# Refining a minibinder against an Ecp2 effector domain protein from Microthyrium microscopicum

Target sequence: MQFFNVLSTILAAIGLAMATPLPASELVARNVTTALDDYPATCNNEKLDTGKMWLAWAHIHDHIGHPCALPAGDGTAQFAHEGGVFVSGRRWGNVNQVDCGDVAQAVWDITAGCGSRGGSKGATAGPNTIVVHVASHWV

Starting binder sequence: NEAFQRVSALRKLAIQTGSSELQKLYEDMIRDFTEYFRSSDKSDKKLQKILKKYDEKVNDYQKSQ

This is the structural model for those sequences.
Amino acid sequence: MQFFNVLSTILAAIGLAMATPLPASELVARNVTTALDDYPATCNNEKLDTGKMWLAWAHIHDHIGHPCALPAGDGTAQFAHEGGVFVSGRRWGNVNQVDCGDVAQAVWDITAGCGSRGGSKGATAGPNTIVVHVASHWV
Amino acid sequence: NEAFQRVSALRKLAIQTGSSELQKLYEDMIRDFTEYFRSSDKSDKKLQKILKKYDEKVNDYQKSQ
Repeated sequence: MQFFNVLSTILAAIGLAMATPLPASELVARNVTTALDDYPATCNNEKLDTGKMWLAWAHIHDHIGHPCALPAGDGTAQFAHEGGVFVSGRRWGNVNQVDCGDVAQAVWDITAGCGSRGGSKGATAGPNTIVVHVASHWV
Repeated sequence: NEAFQRVSALRKLAIQTGSSELQKLYEDMIRDFTEYFRSSDKSDKKLQKILKKYDEKVNDYQKSQ
């Protein structure tokens, strides 16, 4: 039962009224991305169409539970393409595929941290992952 | 950008509560934004209408708790 006491203390210490929502994704993303990832979110300097970023993400989101695989050898995969926005993946370490849900989460994290600049992030934590790129080209 | 932030917040809330009603709102919100971004007329007025619609639905759910 000690877990409930810790959560209650944290909420009381913040002291925020329910009328002032926190920018929730900014705080959580900072804590998650720095501690455990071998390839944390890294921003580019593009000006991508955010609507096309959404459509590319939505396509990948529709495939949660299915594999997002790399081609054999040293090639890269195109996971989505909407207008001038590509979501692609390349090998980092010893890996052939991840769940497309992991790819969708990486696109979320890039969008939350980098916005229309695009960027890259490992789909999963650890040394063996697919690095997801959101950019104006297939990497 | 505002679409990604709202969907992220609603997903968190649906997971935290285990609510099937919030899960349905999450899916409906994704569909509405996808239709908006796929349309040829992406006016800010239409975007704000979608944002307001789901802000109200989430607020109504929370009041009913």

Every structure here, and every verdict on whether binding grows, fades or holds, comes from computation rather than measurement.

## Trial 1: F4E and F33L

Do the binder replacements F4E and F33L leave the target bound more firmly than the starting design does?

Result: Yes, more firmly in the prediction, and this becomes the running best.

In the binder's first helix, Phe4 lies against the target's Met53, Trp54, Trp57, Trp108 and Thr111. Glu4 keeps Trp54, Trp108 and Thr111, perhaps through the nonpolar stem of its side chain. In the second helix, Leu33 meets target Trp54 as Phe33 did. The binder repositions, and its Ser8 and Ile30 stop nestling against target Trp108 and Trp54, respectively. Shedding bulky rings may allow a better fit, but neither replacement can be credited alone.

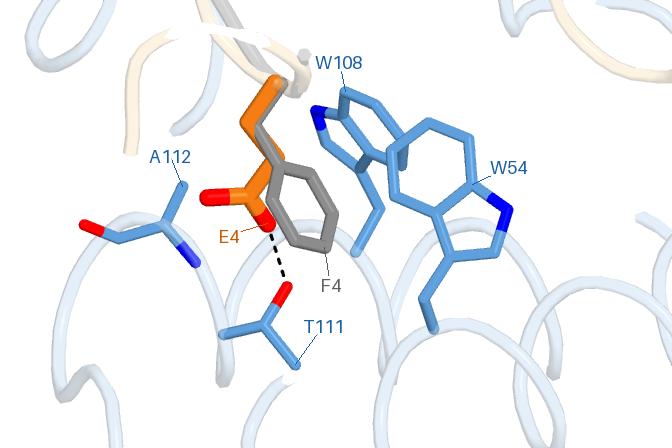
F4E near target Trp54, Trp108, Thr111 and Ala112, with the old binder laid onto the new pose, the old side chain gray, the new one orange and target residues blue. Throughout, dashed lines are the polar contacts of just the one model drawn; the text counts only contacts that most of the models share.

## Trial 2: R11E

In which direction does R11E shift affinity for the target?

Result: Downward; predicted affinity drops sharply, and the running best stands.

Arg11, in the binder's first helix, hydrogen-bonds to target Gln105. With glutamate there, the binder can no longer be placed reliably. Glutamate is shorter, reverses the charge and cannot normally donate a hydrogen bond, any of which could matter.

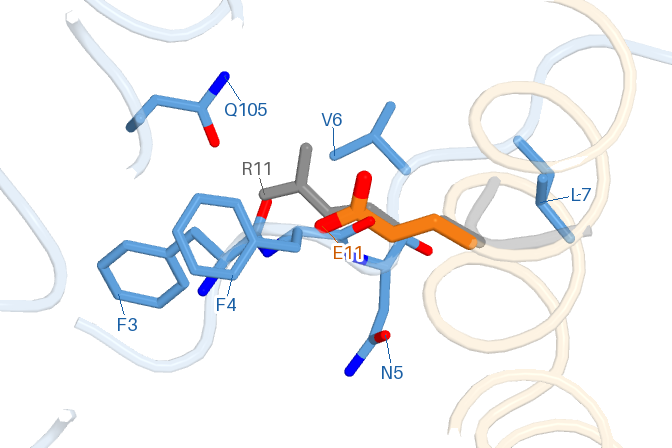
R11E overlaid on the earlier pose, near target Phe3, Phe4, Asn5, Val6, Leu7 and Gln105.

## Trial 3: S8P and R11F

What would you expect S8P and R11F to do to the strength of binding, if anything?

Result: They probably weaken it greatly, according to the model, and both are dropped.

In the running best, binder Ser8 hydrogen-bonds to target Trp108, and Arg11 to Gln105. The variant has no dependable bound arrangement. Proline may kink the first helix, while phenylalanine lacks arginine's charge and hydrogen-bond donors. Either could be responsible.

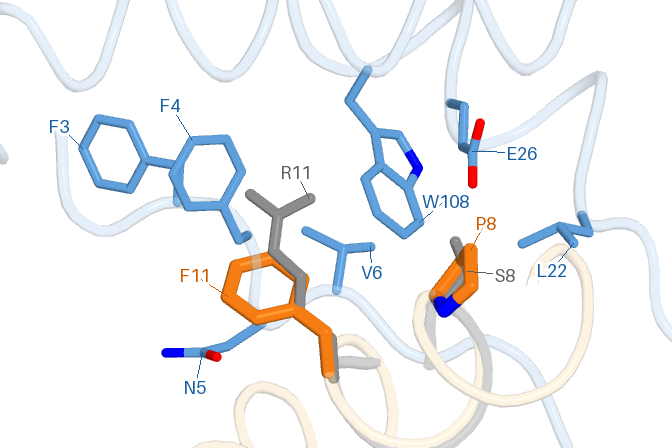
S8P and R11F overlaid on the earlier pose, near target Phe3, Phe4, Asn5, Val6, Leu22, Glu26 and Trp108.

## Trial 4: I30W

Does I30W hold the target more firmly than the running best does?

Result: No, the predicted hold is far weaker, so Ile30 stays.

Ile30 projects from the binder's second helix onto target Trp57. Another aromatic ring might seem a natural partner for that tryptophan, yet the modelled complex becomes uncertain. One reading is that the space suits a compact side chain and cannot take a broad double ring.

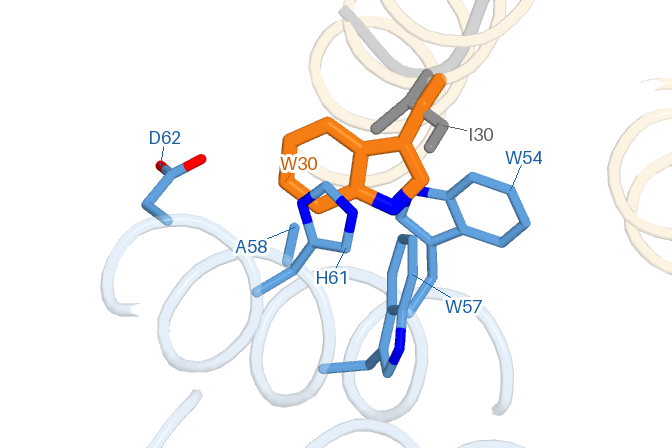
I30W overlaid on the earlier pose, near target Trp54, Trp57, Ala58, His61 and Asp62.

## Trial 5: I30M

Which way does affinity move with I30M?

Result: Downward again, with a large predicted drop, and the running best is unchanged.

Methionine is hydrophobic and close to isoleucine in volume, but longer, unbranched and more flexible. The contact between binder Ile30 and target Trp57 gives way to a complex with no trustworthy geometry. Together with I30W, this suggests that shape matters here as well as hydrophobicity.

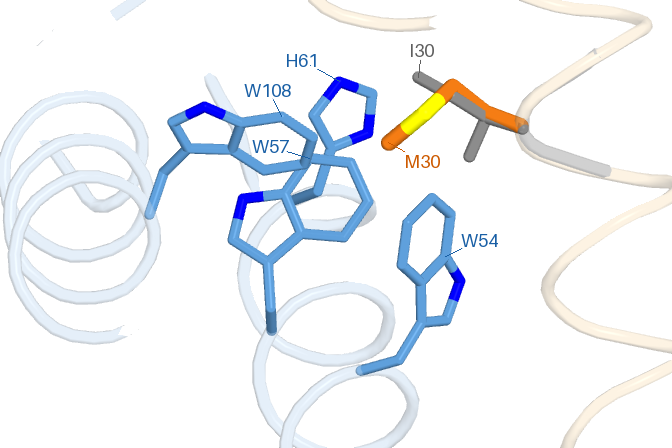
I30M overlaid on the earlier pose, near target Trp54, Trp57, His61 and Trp108.

## Trial 6: R11S

What, if anything, should R11S do to binding strength?

Result: It is predicted to weaken binding severely, and is set aside.

Serine can form hydrogen bonds, but it is probably too short to reach target Gln105 as binder Arg11 does, and no clear binding position emerges. Because serine is neutral, the loss with R11E is unlikely to reflect only the arrival of a negative charge.

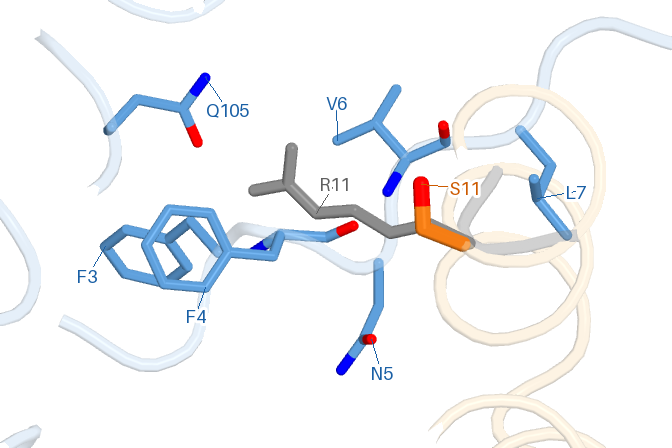
R11S overlaid on the earlier pose, near target Phe3, Phe4, Asn5, Val6, Leu7 and Gln105.

## Trial 7: S8G

Is the target bound more firmly with S8G than with the running best?

Result: Yes, modelled binding is firmer, and Gly8 is carried forward.

Binder Ser8 hydrogen-bonds to target Trp108, whereas Gly8 only grazes it, and the binder settles differently. Glycine usually costs a helix some stability, so the gain is unexpected. Removing the side chain may give the first helix room beside the large tryptophan ring, although the contacts alone do not explain the improvement.

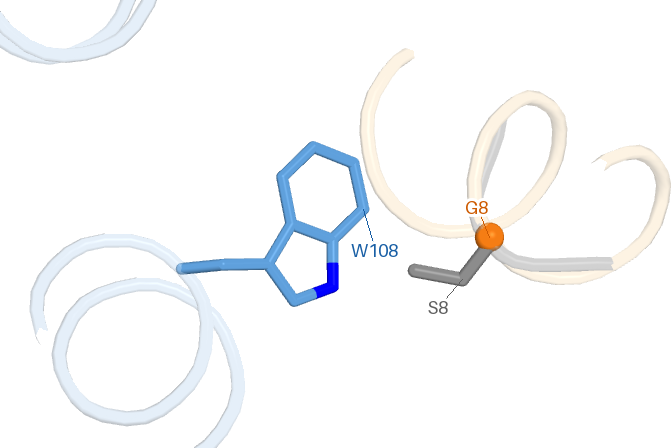
S8G near target Trp108, with the old binder laid onto the new pose.

## Trial 8: L51F

In which direction does L51F move affinity?

Result: Neither direction; predicted affinity is about the same, and the running best keeps Leu51.

This position lies in the binder's third helix, where neither leucine nor phenylalanine touches the target consistently. The modelled placement changes, but exchanging one hydrophobic residue for another away from the interface seems to offer the target nothing new.

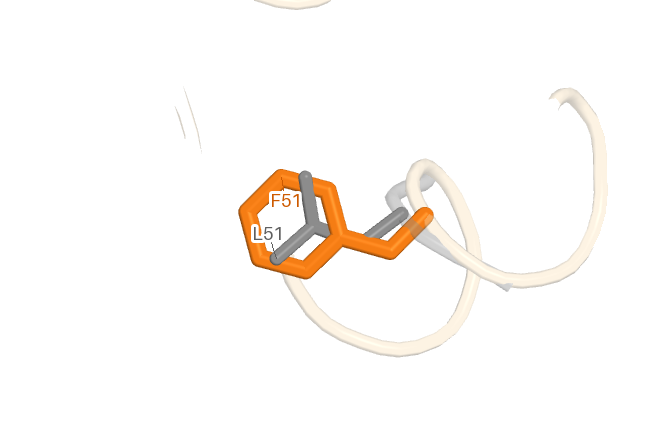
L51F, with no target residue close enough to be drawn.

## Trial 9: F37N

How would you expect binding strength to respond to F37N?

Result: It probably weakens a great deal, by the computed comparison, so Phe37 remains.

From the binder's second helix, Phe37 covers target Gly51, Trp54 and Leu55. Glycine's lack of a side chain leaves room for a ring to lie near the target's helix, between nonpolar neighbours. Small, polar asparagine is presumably a poor cover for that patch, and the model finds no convincing way to dock it.

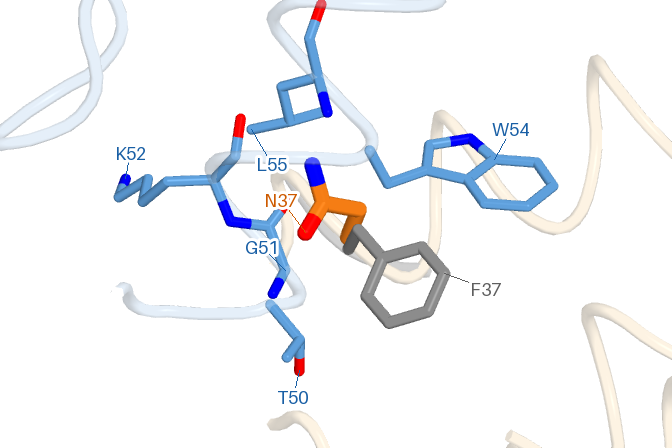
F37N overlaid on the earlier pose, near target Thr50, Gly51, Lys52, Trp54 and Leu55.

## Trial 10: R11K

Does R11K give a firmer grip on the target than the running best has?

Result: Yes, the predicted grip is firmer, and Lys11 joins the running best.

Binder Lys11 preserves the hydrogen bond to target Gln105 as the binder adjusts its position. Unlike glutamate, serine or phenylalanine, lysine shares arginine's long reach and positive charge. Its smaller tip may fit more easily, but the unchanged partner does not reveal why it does better.

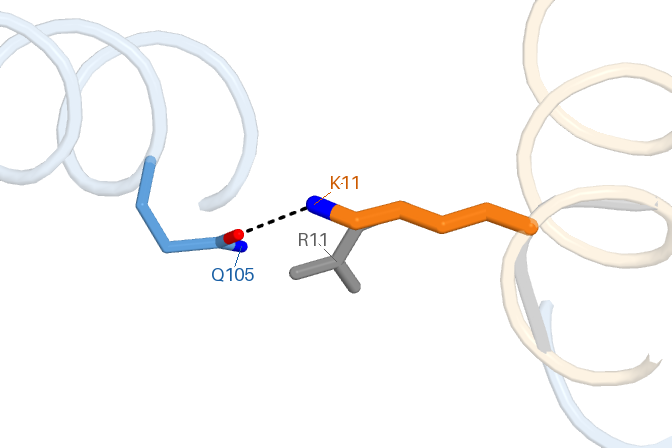
R11K near target Gln105, with the old binder laid onto the new pose.

## Trial 11: R38M

Does affinity rise, fall or hold with R38M?

Result: It falls steeply in the prediction, and Arg38 is retained.

Arg38, in the binder's second helix, rests against target Leu55. Methionine looks well suited to a leucine neighbour, yet the binder's placement becomes doubtful. The lost contact does not account for this; arginine's length or charge may contribute in some other way.

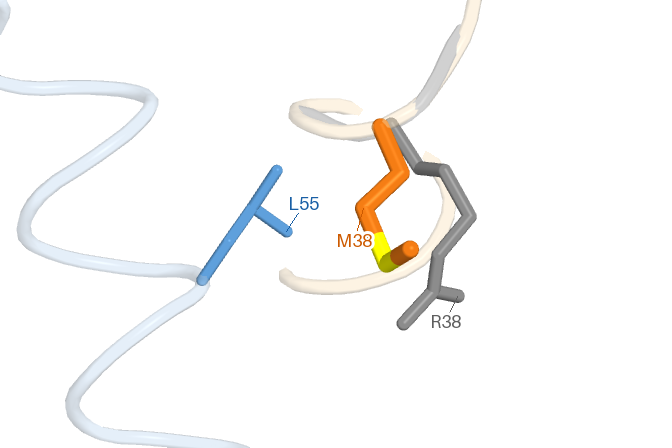
R38M overlaid on the earlier pose, near target Leu55.

## Trial 12: K11Q

What effect on binding strength would you expect from K11Q?

Result: Probably a much weaker interaction, as modelled, so Lys11 stays.

Glutamine could in principle replace the hydrogen bond from binder Lys11 to target Gln105, but no reliable complex is obtained. It is neutral and somewhat shorter. Taken together, the variants at this position point to a need for length and positive charge, without separating the two.

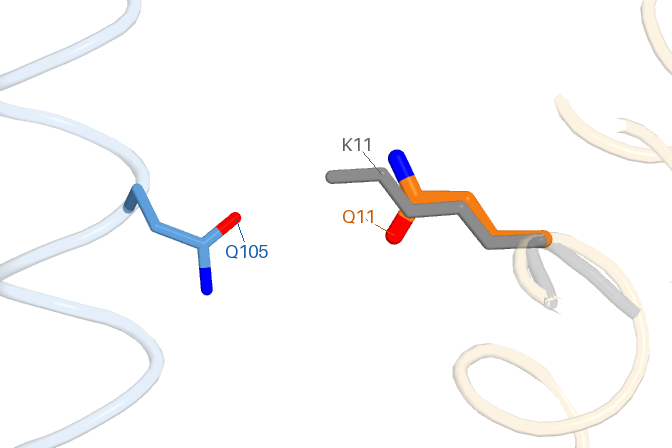
K11Q overlaid on the earlier pose, near target Gln105.

## Trial 13: S40D and K42Q

Do S40D and K42Q leave the target more firmly bound than the running best does?

Result: Yes, more firmly by prediction, and both enter the running best.

These positions sit in the loop after the binder's second helix and have no lasting contact with the target before or after. The binder does reorient. The pair makes the loop more negative and might alter its shape or long-range electrostatics, but the contacts supply no explanation, and the two effects cannot be separated.

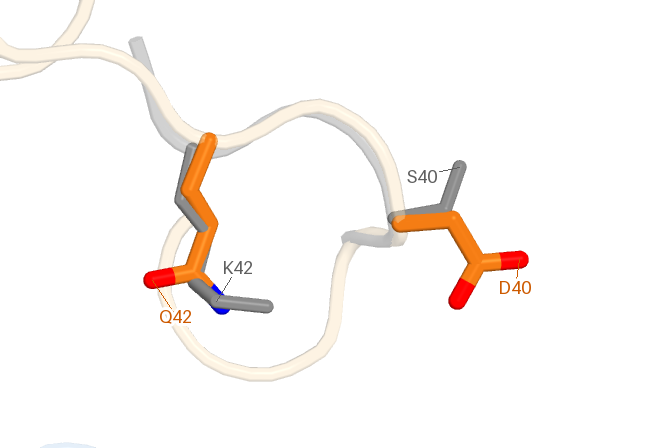
S40D and K42Q, with no target residue close enough to be drawn.

## Trial 14: E4A and I30L

In which direction do E4A and I30L shift affinity?

Result: Downward, by a wide predicted margin, and neither is kept.

Binder Glu4 touches target Trp54, Trp108 and Thr111. Ala4 instead touches Trp108 and Ala112, with a backbone hydrogen bond to Trp108. Binder Leu30 keeps isoleucine's contact with target Trp57 and adds Trp54 and Trp108. However, the binder moves, and its Tyr26 loses the hydrogen bond to target His61. The new contacts may come at the cost of a better overall arrangement, though the loss cannot be assigned to either replacement.

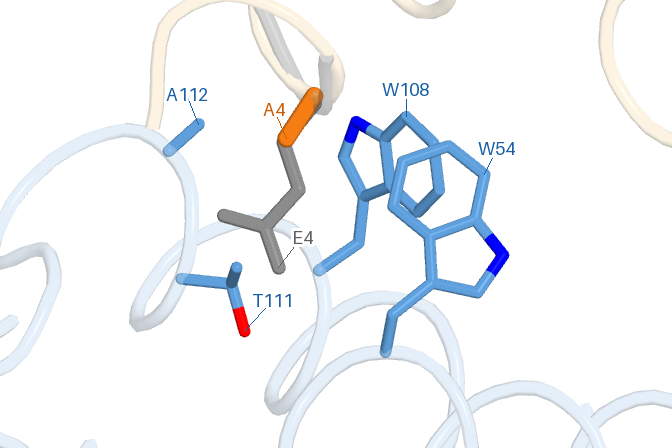
E4A near target Trp54, Trp108, Thr111 and Ala112, with the old binder laid onto the new pose.

## Trial 15: F37E

What is F37E likely to do to the strength of binding?

Result: It is expected to weaken binding drastically, leaving the running best as it is.

Glutamate puts a charge where binder Phe37 meets target Gly51, Trp54 and Leu55, and the model cannot settle on a bound structure. Taking a charged group out of water is costly. As with F37N, the likely lesson is that this patch prefers a broad nonpolar partner.

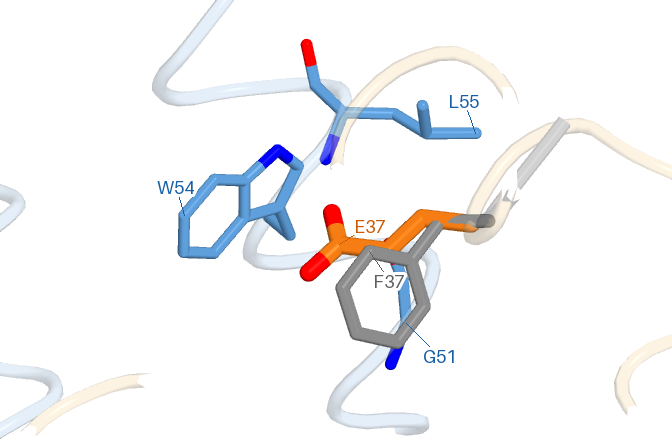
F37E overlaid on the earlier pose, near target Gly51, Trp54 and Leu55.

## Trial 16: Y26F and L33K

With Y26F and L33K, is the target held more firmly than by the running best?

Result: No, far less firmly in the prediction, and both are discarded.

Both positions are in the binder's second helix. Y26F removes the hydroxyl that can hydrogen-bond to target His61, while L33K puts a charged side chain where leucine lies against target Trp54. No credible placement results, and either replacement, or both, could be the cause.

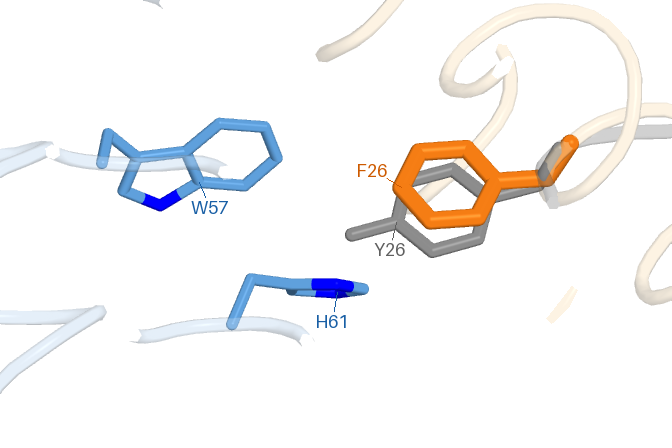
Y26F overlaid on the earlier pose, near target Trp57 and His61.

## The overall best design

The best design comes from trial 13 and carries F4E, S8G, R11K, F33L, S40D and K42Q. It is predicted to bind far better than the starting design, with a confidently modelled interface.

Final binder sequence: NEAEQRVGALKKLAIQTGSSELQKLYEDMIRDLTEYFRSDDQSDKKLQKILKKYDEKVNDYQKSQ

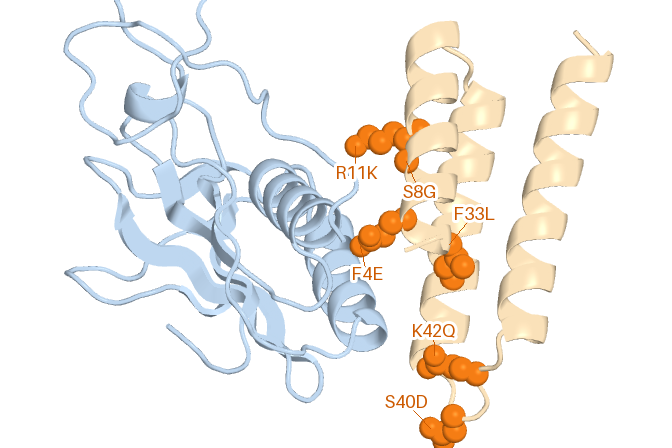
The whole final complex, with the target pale blue, the binder pale orange and side chains that differ from the start as orange spheres.

## What this target wants from a binder

The predictions favor two binder helices laid across the target's helical tryptophans, with target Trp54 at the centre. From the first helix, Glu4 and Val7 meet target Trp54 and Trp108, and Glu4 also reaches Thr111. From the second, compact, branched Ile30 meets Trp57, nonpolar Leu33 meets Trp54, and aromatic Phe37 covers Gly51, Trp54 and Leu55. Binder Tyr26 and Thr34 add hydrogen bonds to target His61 and Trp54, respectively, though neither is tested alone.

Binder position 11 favors a long, positive side chain, lysine above arginine, even though its bond to target Gln105 is not among the final model's main contacts. Glycine is preferred to serine at position 8, arginine to methionine at 38, and the Asp40 and Gln42 pair to the original loop residues.

The predictions argue against neutral or acidic residues at binder position 11, tryptophan or methionine at 30, and polar or acidic residues at 37. They also disfavor S8P with R11F, E4A with I30L, and Y26F with L33K, each judged only as a pair.